Tuning a nanobody against ribosome-binding factor A

The starting design is a 114-residue nanobody modelled against ribosome-binding factor A from Aquificaceae, a protein that helps the small ribosomal subunit mature.

Target sequence: MSRKRERLSEQIREIIAGFVVENAPPDVGVVSITRVDLTKDGSMARVYFTVLPEENAKRVKEFLEENKKALISRIRKLRIKTIPHLEFEEDKELKIMEKLWGEDGKV

Starting nanobody: QVQLVESGGGLVQAGGSLRLSCAASGSNFSIYVIGWYRQAPGKQRELVAAIQNERNKYYADSVKGRFTLSRDNAKNTVYLQMNSLKPEDTAVYYCNVNLNRLYWGQGTQVTVSS

Predicted structure:
Amino acid sequence: MSRKRERLSEQIREIIAGFVVENAPPDVGVVSITRVDLTKDGSMARVYFTVLPEENAKRVKEFLEENKKALISRIRKLRIKTIPHLEFEEDKELKIMEKLWGEDGKV
Amino acid sequence: QVQLVESGGGLVQAGGSLRLSCAASGSNFSIYVIGWYRQAPGKQRELVAAIQNERNKYYADSVKGRFTLSRDNAKNTVYLQMNSLKPEDTAVYYCNVNLNRLYWGQGTQVTVSS
Repeated sequence: MSRKRERLSEQIREIIAGFVVENAPPDVGVVSITRVDLTKDGSMARVYFTVLPEENAKRVKEFLEENKKALISRIRKLRIKTIPHLEFEEDKELKIMEKLWGEDGKV
Repeated sequence: QVQLVESGGGLVQAGGSLRLSCAASGSNFSIYVIGWYRQAPGKQRELVAAIQNERNKYYADSVKGRFTLSRDNAKNTVYLQMNSLKPEDTAVYYCNVNLNRLYWGQGTQVTVSS
């Protein structure tokens, strides 16, 4: 179960990343979809992203929300029983960890 | 698992040019975000530039106007064209996938002499 959920999470991440590459307009910036956290029952997927420049995070969230139906349509091609609701968030935890490591060098 | 190979580094006079390559193995290259970072002696590794596609690119202020990214999906390669090089551009240059700062290859050395 944990491996199946990990594989599905990675498949969803790749689908969303591919959509962003194909469809994001220039004003969105450079977006990396960093991870997807899928709930145990598969009903919710939290999609985390980073963006350059960092101030574009709100615009990225708007872009993803505007295209949620298209993203879900692509996810349906995985032929899974439960299609998750999508929530989009900036990956602030990764930014905090990277800031601590970058300031002090590697420990 | 994606494997990346940096190449194109070398010794160049100030004002000169170099083109770095980041070649990837495997499928799905078209969905990769490729970032270039650099690390000079005694300094922290810094982001230089990143490319998602031809419409969405990012350049650090220190290189904007001098460095240009492009990608050739048929060759699974991203190029960093570095023009008007300065001694402060001297560093080891690294590419990575999806801006993942936890994993680094060996990089390619760029040395700019005055």

Residues are numbered sequentially along each chain, without an antibody numbering scheme. In CDR1, the nanobody's Ile31 rests on target helix residues Glu14 and Gly18. In CDR2, Gln52, Asn53 and Asn56 hydrogen-bond to the target backbone between Val21 and Val31. The nanobody's Leu47, Tyr58 and Leu99 gather around target Leu52. In CDR3, the backbone of Asn98 bonds to target Ser32, and Arg101 forms a salt bridge with target Glu98.

All structures here, and all verdicts on whether binding rises, falls or holds, come from computation rather than measurement. Each trial mutates the baseline, meaning the best design so far.

1. Are I31E and L102K together likely to harm binding? Result: Yes, the predicted loss is large. In CDR1, Ile31 lies against target Glu14 and Gly18, whereas glutamate keeps only Gly18. Placing an acid beside Glu14 plausibly causes repulsion. In CDR3, neither Leu102 nor its lysine replacement holds a steady contact. The two effects cannot be separated, and the baseline stays.

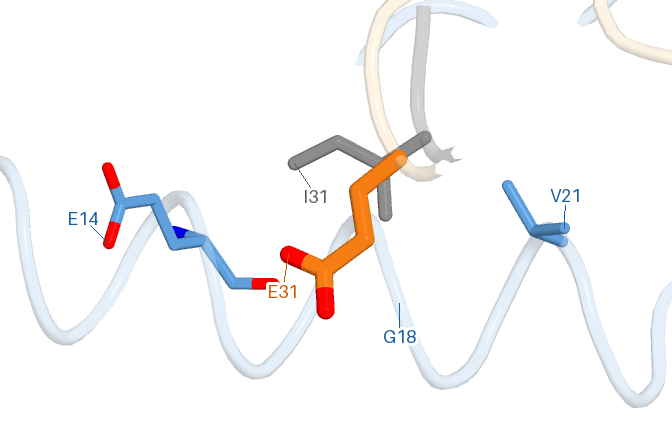
I31E beside target Glu14, Gly18 and Val21, with the old side chain gray, the new one orange and target residues blue. In every panel, a dashed line is a polar contact in that particular model; the discussion ignores those that don't recur across predictions.

2. Is the CDR2 variant with R55K and Y58R worth synthesizing for tighter binding? Result: No, it is predicted to bind worse. Position 55 only grazes the target with either side chain. Tyr58 covers target Leu52 and Pro53, while arginine shifts to Val30 and Leu52, and the nanobody's Asn56 loses its bond to the target Pro25 backbone. An aromatic ring may suit this nonpolar patch better, though either mutation could be responsible. Neither is kept.

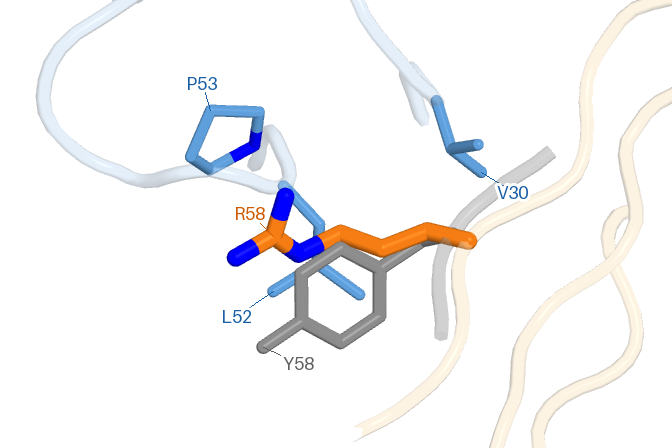
Y58R with target Val30, Leu52 and Pro53.

3. Is binding preserved, improved or reduced following N98R? Result: Improved, in the prediction. This CDR3 position trades a backbone hydrogen bond to target Ser32 for a salt bridge with target Glu98. The nanobody's Tyr37 also bonds to that glutamate, and Arg55 gains a bond to the target Val21 backbone. Arginine's reach and positive charge probably explain the benefit. N98R joins the baseline.

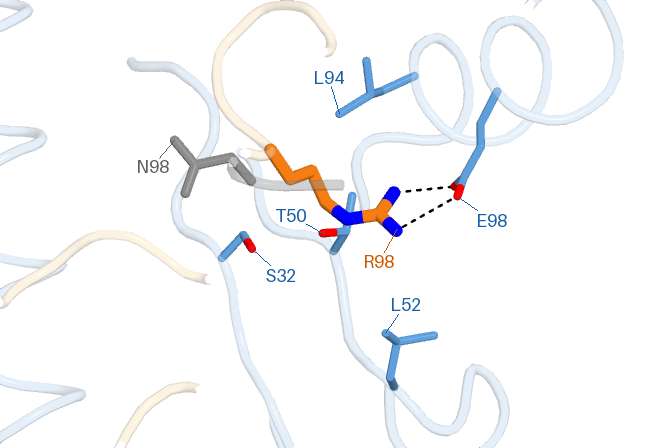
N98R near target Ser32, Thr50, Leu52, Leu94 and Glu98, with the old binder laid onto the new pose.

4. Is combining R55W and L102R likely to be harmful? Result: Yes, the modelled binding is far weaker. In this baseline, Arg55 bonds to the backbone of target Val21 and Glu22, and Leu102 nestles against target Leu94 and Glu98. Tryptophan exchanges those bonds for contact with target Pro26, and arginine at 102 finds no lasting partner. Both sites give something up, so the cost cannot be assigned to one. The pair is dropped.

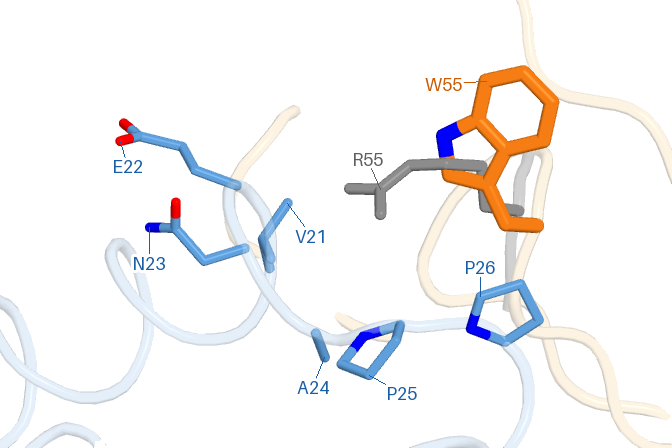
R55W beside the target stretch from Val21 to Pro26.

5. Is R98L worth making if the goal is tighter binding? Result: No, it is expected to bind worse. The salt bridge to target Glu98 disappears, along with the bond from the nanobody's Tyr37 to the same residue. Leucine only brushes target Ser32, Leu52, Leu94 and Glu98, suggesting that a shorter, uncharged side chain cannot do arginine's job. Arg98 stays.

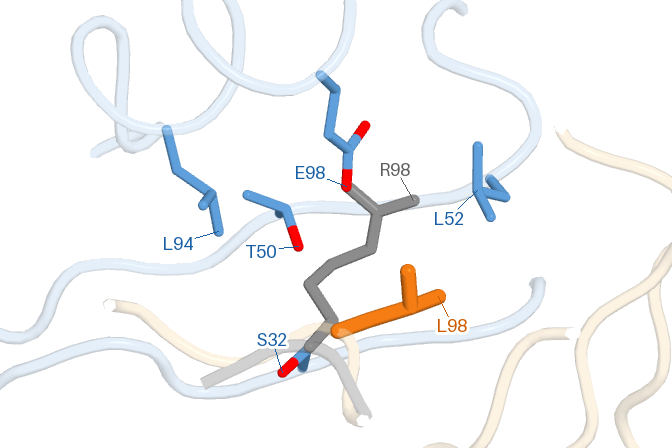
R98L among target Ser32, Thr50, Leu52, Leu94 and Glu98.

6. Does N28A preserve, improve or reduce binding? Result: Predicted binding is about the same. Asn28 in CDR1 hydrogen-bonds to target Glu14, which alanine hardly reaches. The bond seems to contribute little, perhaps because water can satisfy these polar groups equally well. With no clear gain, the baseline keeps Asn28.

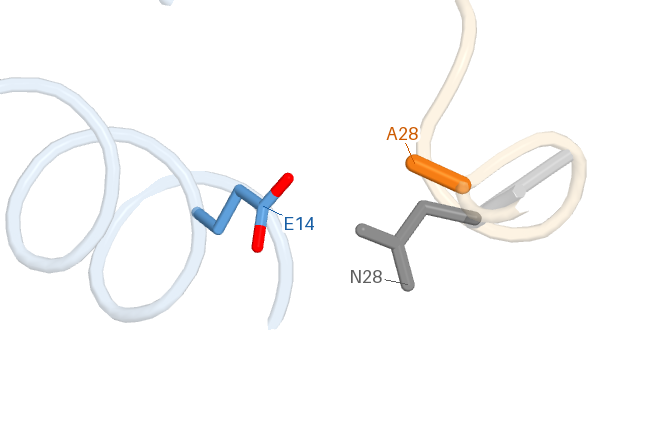
N28A next to target Glu14.

7. Is N100V likely to hurt binding? Result: Yes, the prediction is for weaker binding. Asn100 in CDR3 makes a backbone-to-backbone hydrogen bond with Thr34 on a target strand, while valine makes only glancing contact. Valine branches close to the main chain and may favor a loop shape that spoils this pairing. The nanobody's Leu102 also loses contact with target Glu98. Asn100 is retained.

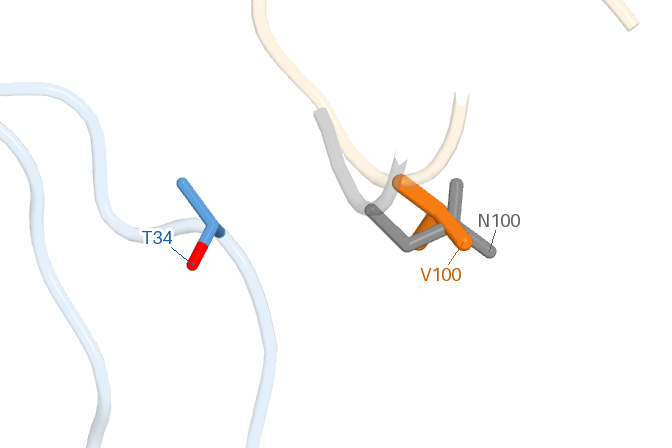
N100V next to target Thr34.

8. Would the N56G variant be worth synthesizing for tighter binding? Result: No, it is predicted to bind far worse. Asn56 in CDR2 bonds to the backbone of target loop residues Pro25 and Gly29. Glycine has no side chain to do this and merely skims target Val30. No other contacts change, which points to these bonds as an important anchor, although glycine's flexibility may add to the cost. The baseline stands.

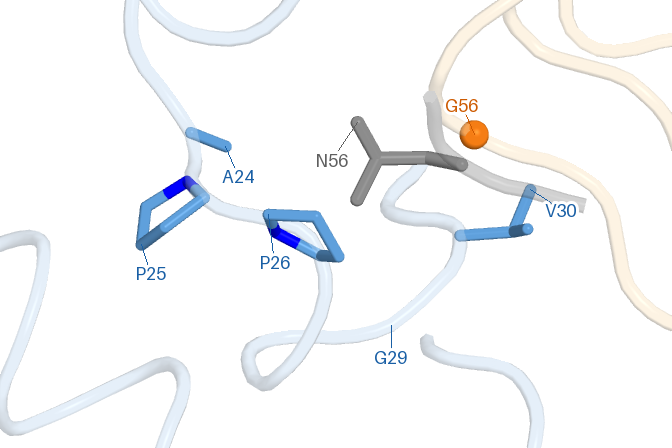
N56G beside target Ala24, Pro25, Pro26, Gly29 and Val30.

9. Is binding preserved, improved or reduced after L102P? Result: Improved, according to the model. Leucine leans on target helix residues Leu94 and Glu98, and proline sits against Met97 and Glu98 instead. The nanobody's Asn96 also gains a hydrogen bond to that glutamate. Proline's ring may steady CDR3 while still offering nonpolar surface to the helix. L102P is carried forward.

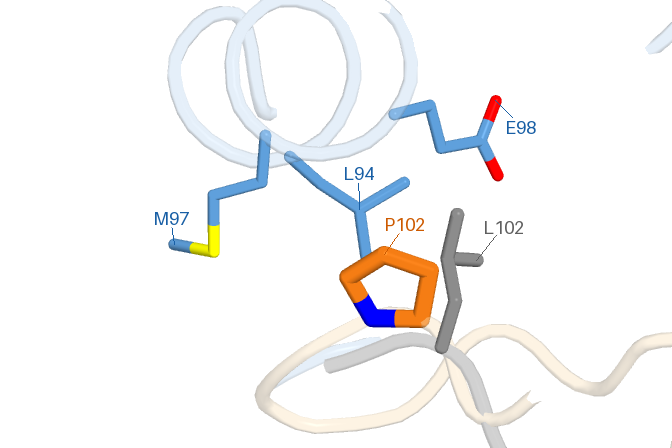
L102P against target Leu94, Met97 and Glu98.

10. Is R98S likely to be harmful to binding? Result: Yes, computed binding falls. Arg98 now hydrogen-bonds to target Thr50 and lies along Thr50, Leu94 and Glu98, as well as making its salt bridge. Serine still touches Leu94 and bonds to Glu98, but loses Thr50 and the charge pairing. The nanobody's Asn96 lets go of the glutamate too. A small polar residue appears to be only a partial substitute, and Arg98 remains.

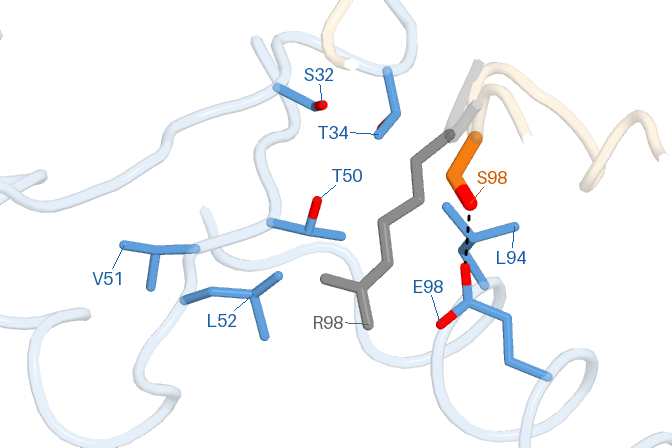
R98S with target Thr50, Leu52, Leu94 and Glu98 among its neighbors.

11. Is a variant carrying Q52N and N56G worth making for tighter binding? Result: No, its predicted binding is much weaker. The nanobody's Gln52 touches target Val21 and bonds to the Val31 backbone, whereas the shorter asparagine rests only on target Val30. Glycine again forfeits the bonds to target Pro25 and Gly29. Since N56G alone brings a large predicted loss, this says little about Q52N itself. Both are discarded.

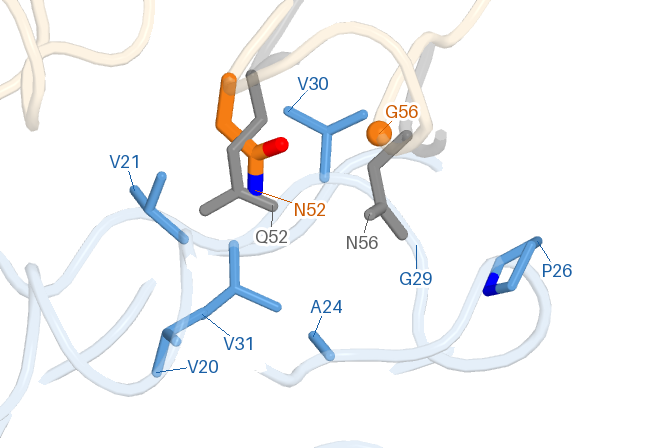
Q52N and N56G near target Val21, Gly29, Val30 and Val31.

12. Does R101L leave binding preserved, improved or reduced? Result: Reduced, in the calculation. The nanobody's Arg101 has by now only faint contact with target Leu94 and Met97, while leucine settles against target Glu98 and Trp101. Elsewhere, however, Asn96 loses its bond to target Glu98, Arg98 its packing on target Thr50, and Ile31 its contact with target Val21. The local gain may come at the expense of the overall fit. Arg101 stays.

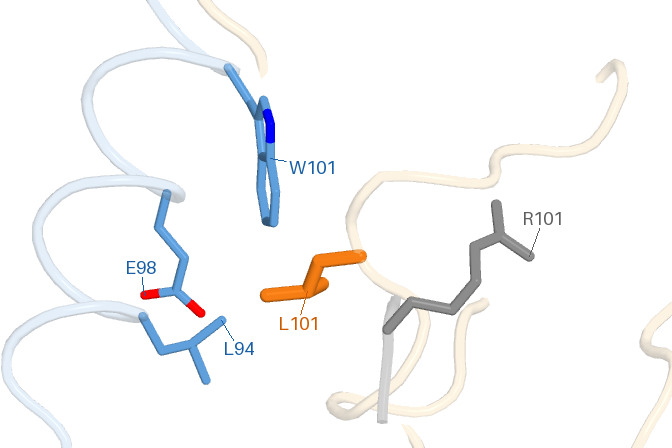
R101L near target Leu94, Glu98 and Trp101, with the old binder laid onto the new pose.

13. Are I31N and N96D together likely to damage binding? Result: Yes, a large drop is predicted. Ile31 fits against target Glu14, Ala17 and Val21, a surface that polar asparagine scarcely touches. In CDR3, Asn96 bonds to target Glu98, but aspartate has no steady contact and would bring like charges together. Both mutations look chemically unsuitable, though their shares are unknown. Neither is adopted.

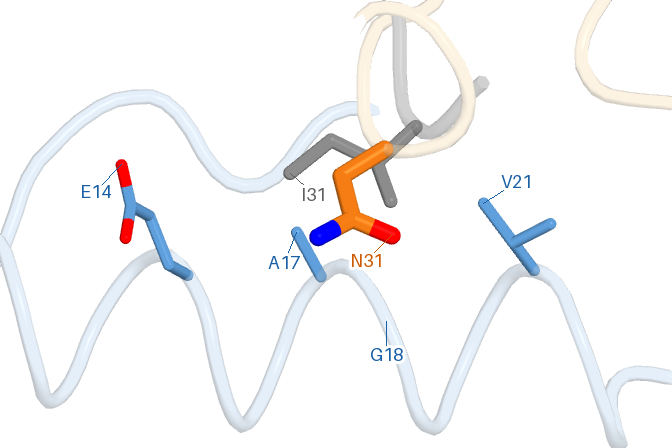
I31N facing target Glu14, Ala17, Gly18 and Val21.

14. With Pro102 now in place, is R98L worth synthesizing for tighter binding? Result: No, it is expected to bind far worse. Leucine contacts target Leu52 but surrenders arginine's hold on target Thr50, Leu94 and Glu98. The nanobody's Asn96 and Asn100 also lose their bonds to target Glu98 and Thr34, respectively. The penalty exceeds that in trial 5, possibly because more of the interface now depends on Arg98. The baseline is unchanged.

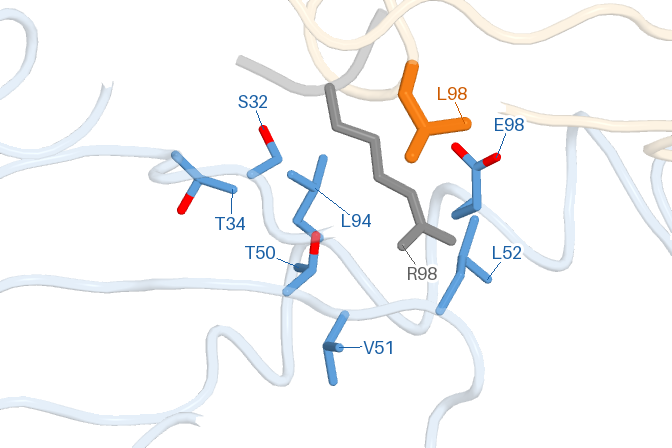
R98L with nearby target residues including Thr34, Thr50, Leu52, Leu94 and Glu98.

15. Is binding preserved, improved or reduced following N96L? Result: Reduced, by prediction. Leucine is close to asparagine in size but cannot hydrogen-bond to target Glu98, and it finds no other stable contact. The nanobody's Arg98 also loses its bond to target Thr50, and Pro102 slips off target Met97. Considered alongside N96D, this suggests that the site suits a neutral hydrogen-bond donor. Asn96 is kept.

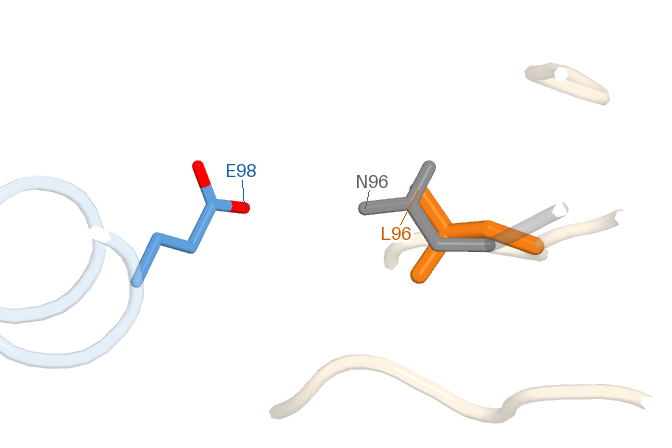
N96L near target Glu98.

16. Is N100T likely to be harmful to binding? Result: Yes, the computed loss is large. Threonine makes new hydrogen bonds to target Arg35 and Asp91, but the backbone pairing with target Thr34 goes. So do the bonds from the nanobody's Asn96 to target Glu98 and from Arg98 to target Thr50. Threonine branches as valine does, so both may push CDR3 out of position. Asn100 remains.

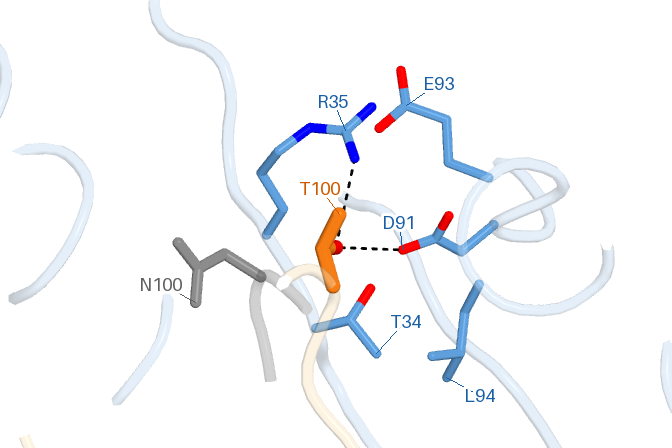
N100T among target Thr34, Arg35, Asp91, Glu93 and Leu94.

17. Is the variant with I31L and Q52L worth synthesizing for tighter binding? Result: Yes, it is predicted to bind better. Leu31 keeps isoleucine's contacts with target Glu14 and Ala17 but not Val21. The nanobody's Leu52 lies on Val21, as glutamine does, without the bond to the target Val31 backbone. Arg98 gains contact with target Leu52. Burying nonpolar side chains here may help, but the contacts do not clearly explain the gain, and neither mutation can be credited alone. Both enter the baseline.

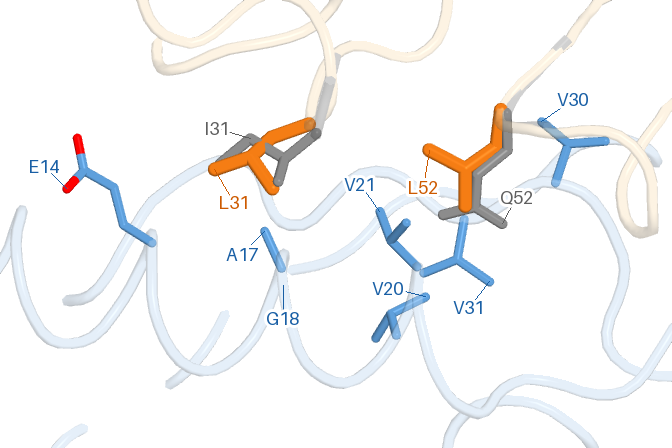
I31L and Q52L near target Glu14, Ala17, Val21, Val30 and Val31.

The best design overall carries I31L, Q52L, N98R and L102P. It is predicted to bind far better than the starting nanobody, and its modelled interface has high confidence.

Final nanobody: QVQLVESGGGLVQAGGSLRLSCAASGSNFSLYVIGWYRQAPGKQRELVAAILNERNKYYADSVKGRFTLSRDNAKNTVYLQMNSLKPEDTAVYYCNVRLNRPYWGQGTQVTVSS

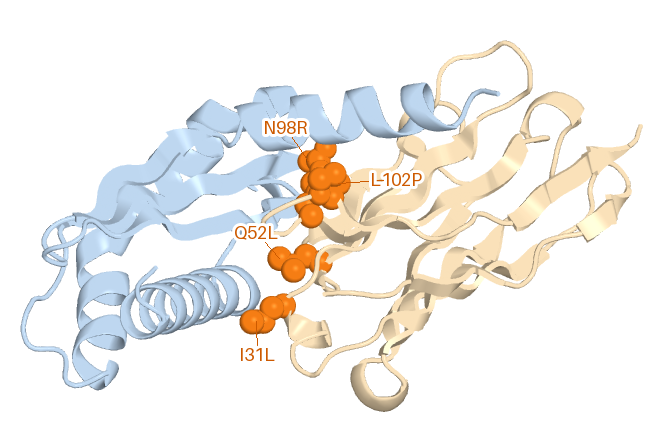
The whole final complex, with the target pale blue, the binder pale orange and the side chains that differ from the start as orange spheres.

What does this target want from a binder? Around target Glu98, the predictions favor a long, positive side chain at nanobody position 98, where arginine also reaches target Thr50 and Leu94, supported by a neutral hydrogen-bond donor at 96. They favor proline at 102 and arginine over leucine at 101, against the target helix, and asparagine at 100, where the backbone pairs with target Thr34.

On the other side of the site, they favor Asn56 bonding to the backbone of the target's Pro25 to Gly29 loop, and nonpolar residues at nanobody positions 31 and 52 facing target Ala17 and Val21. Arg55 and Tyr58 look worth keeping, although they are only tested in paired mutations, while Asn28 appears dispensable.

The predictions argue against glycine at 56, leucine or serine at 98, leucine at 96, and valine or threonine at 100. Less directly, they discourage polar residues at 31, an acid at 96 and positive charges at 102. They also caution against new contacts that displace the bonds to target Thr34, Thr50 and Glu98.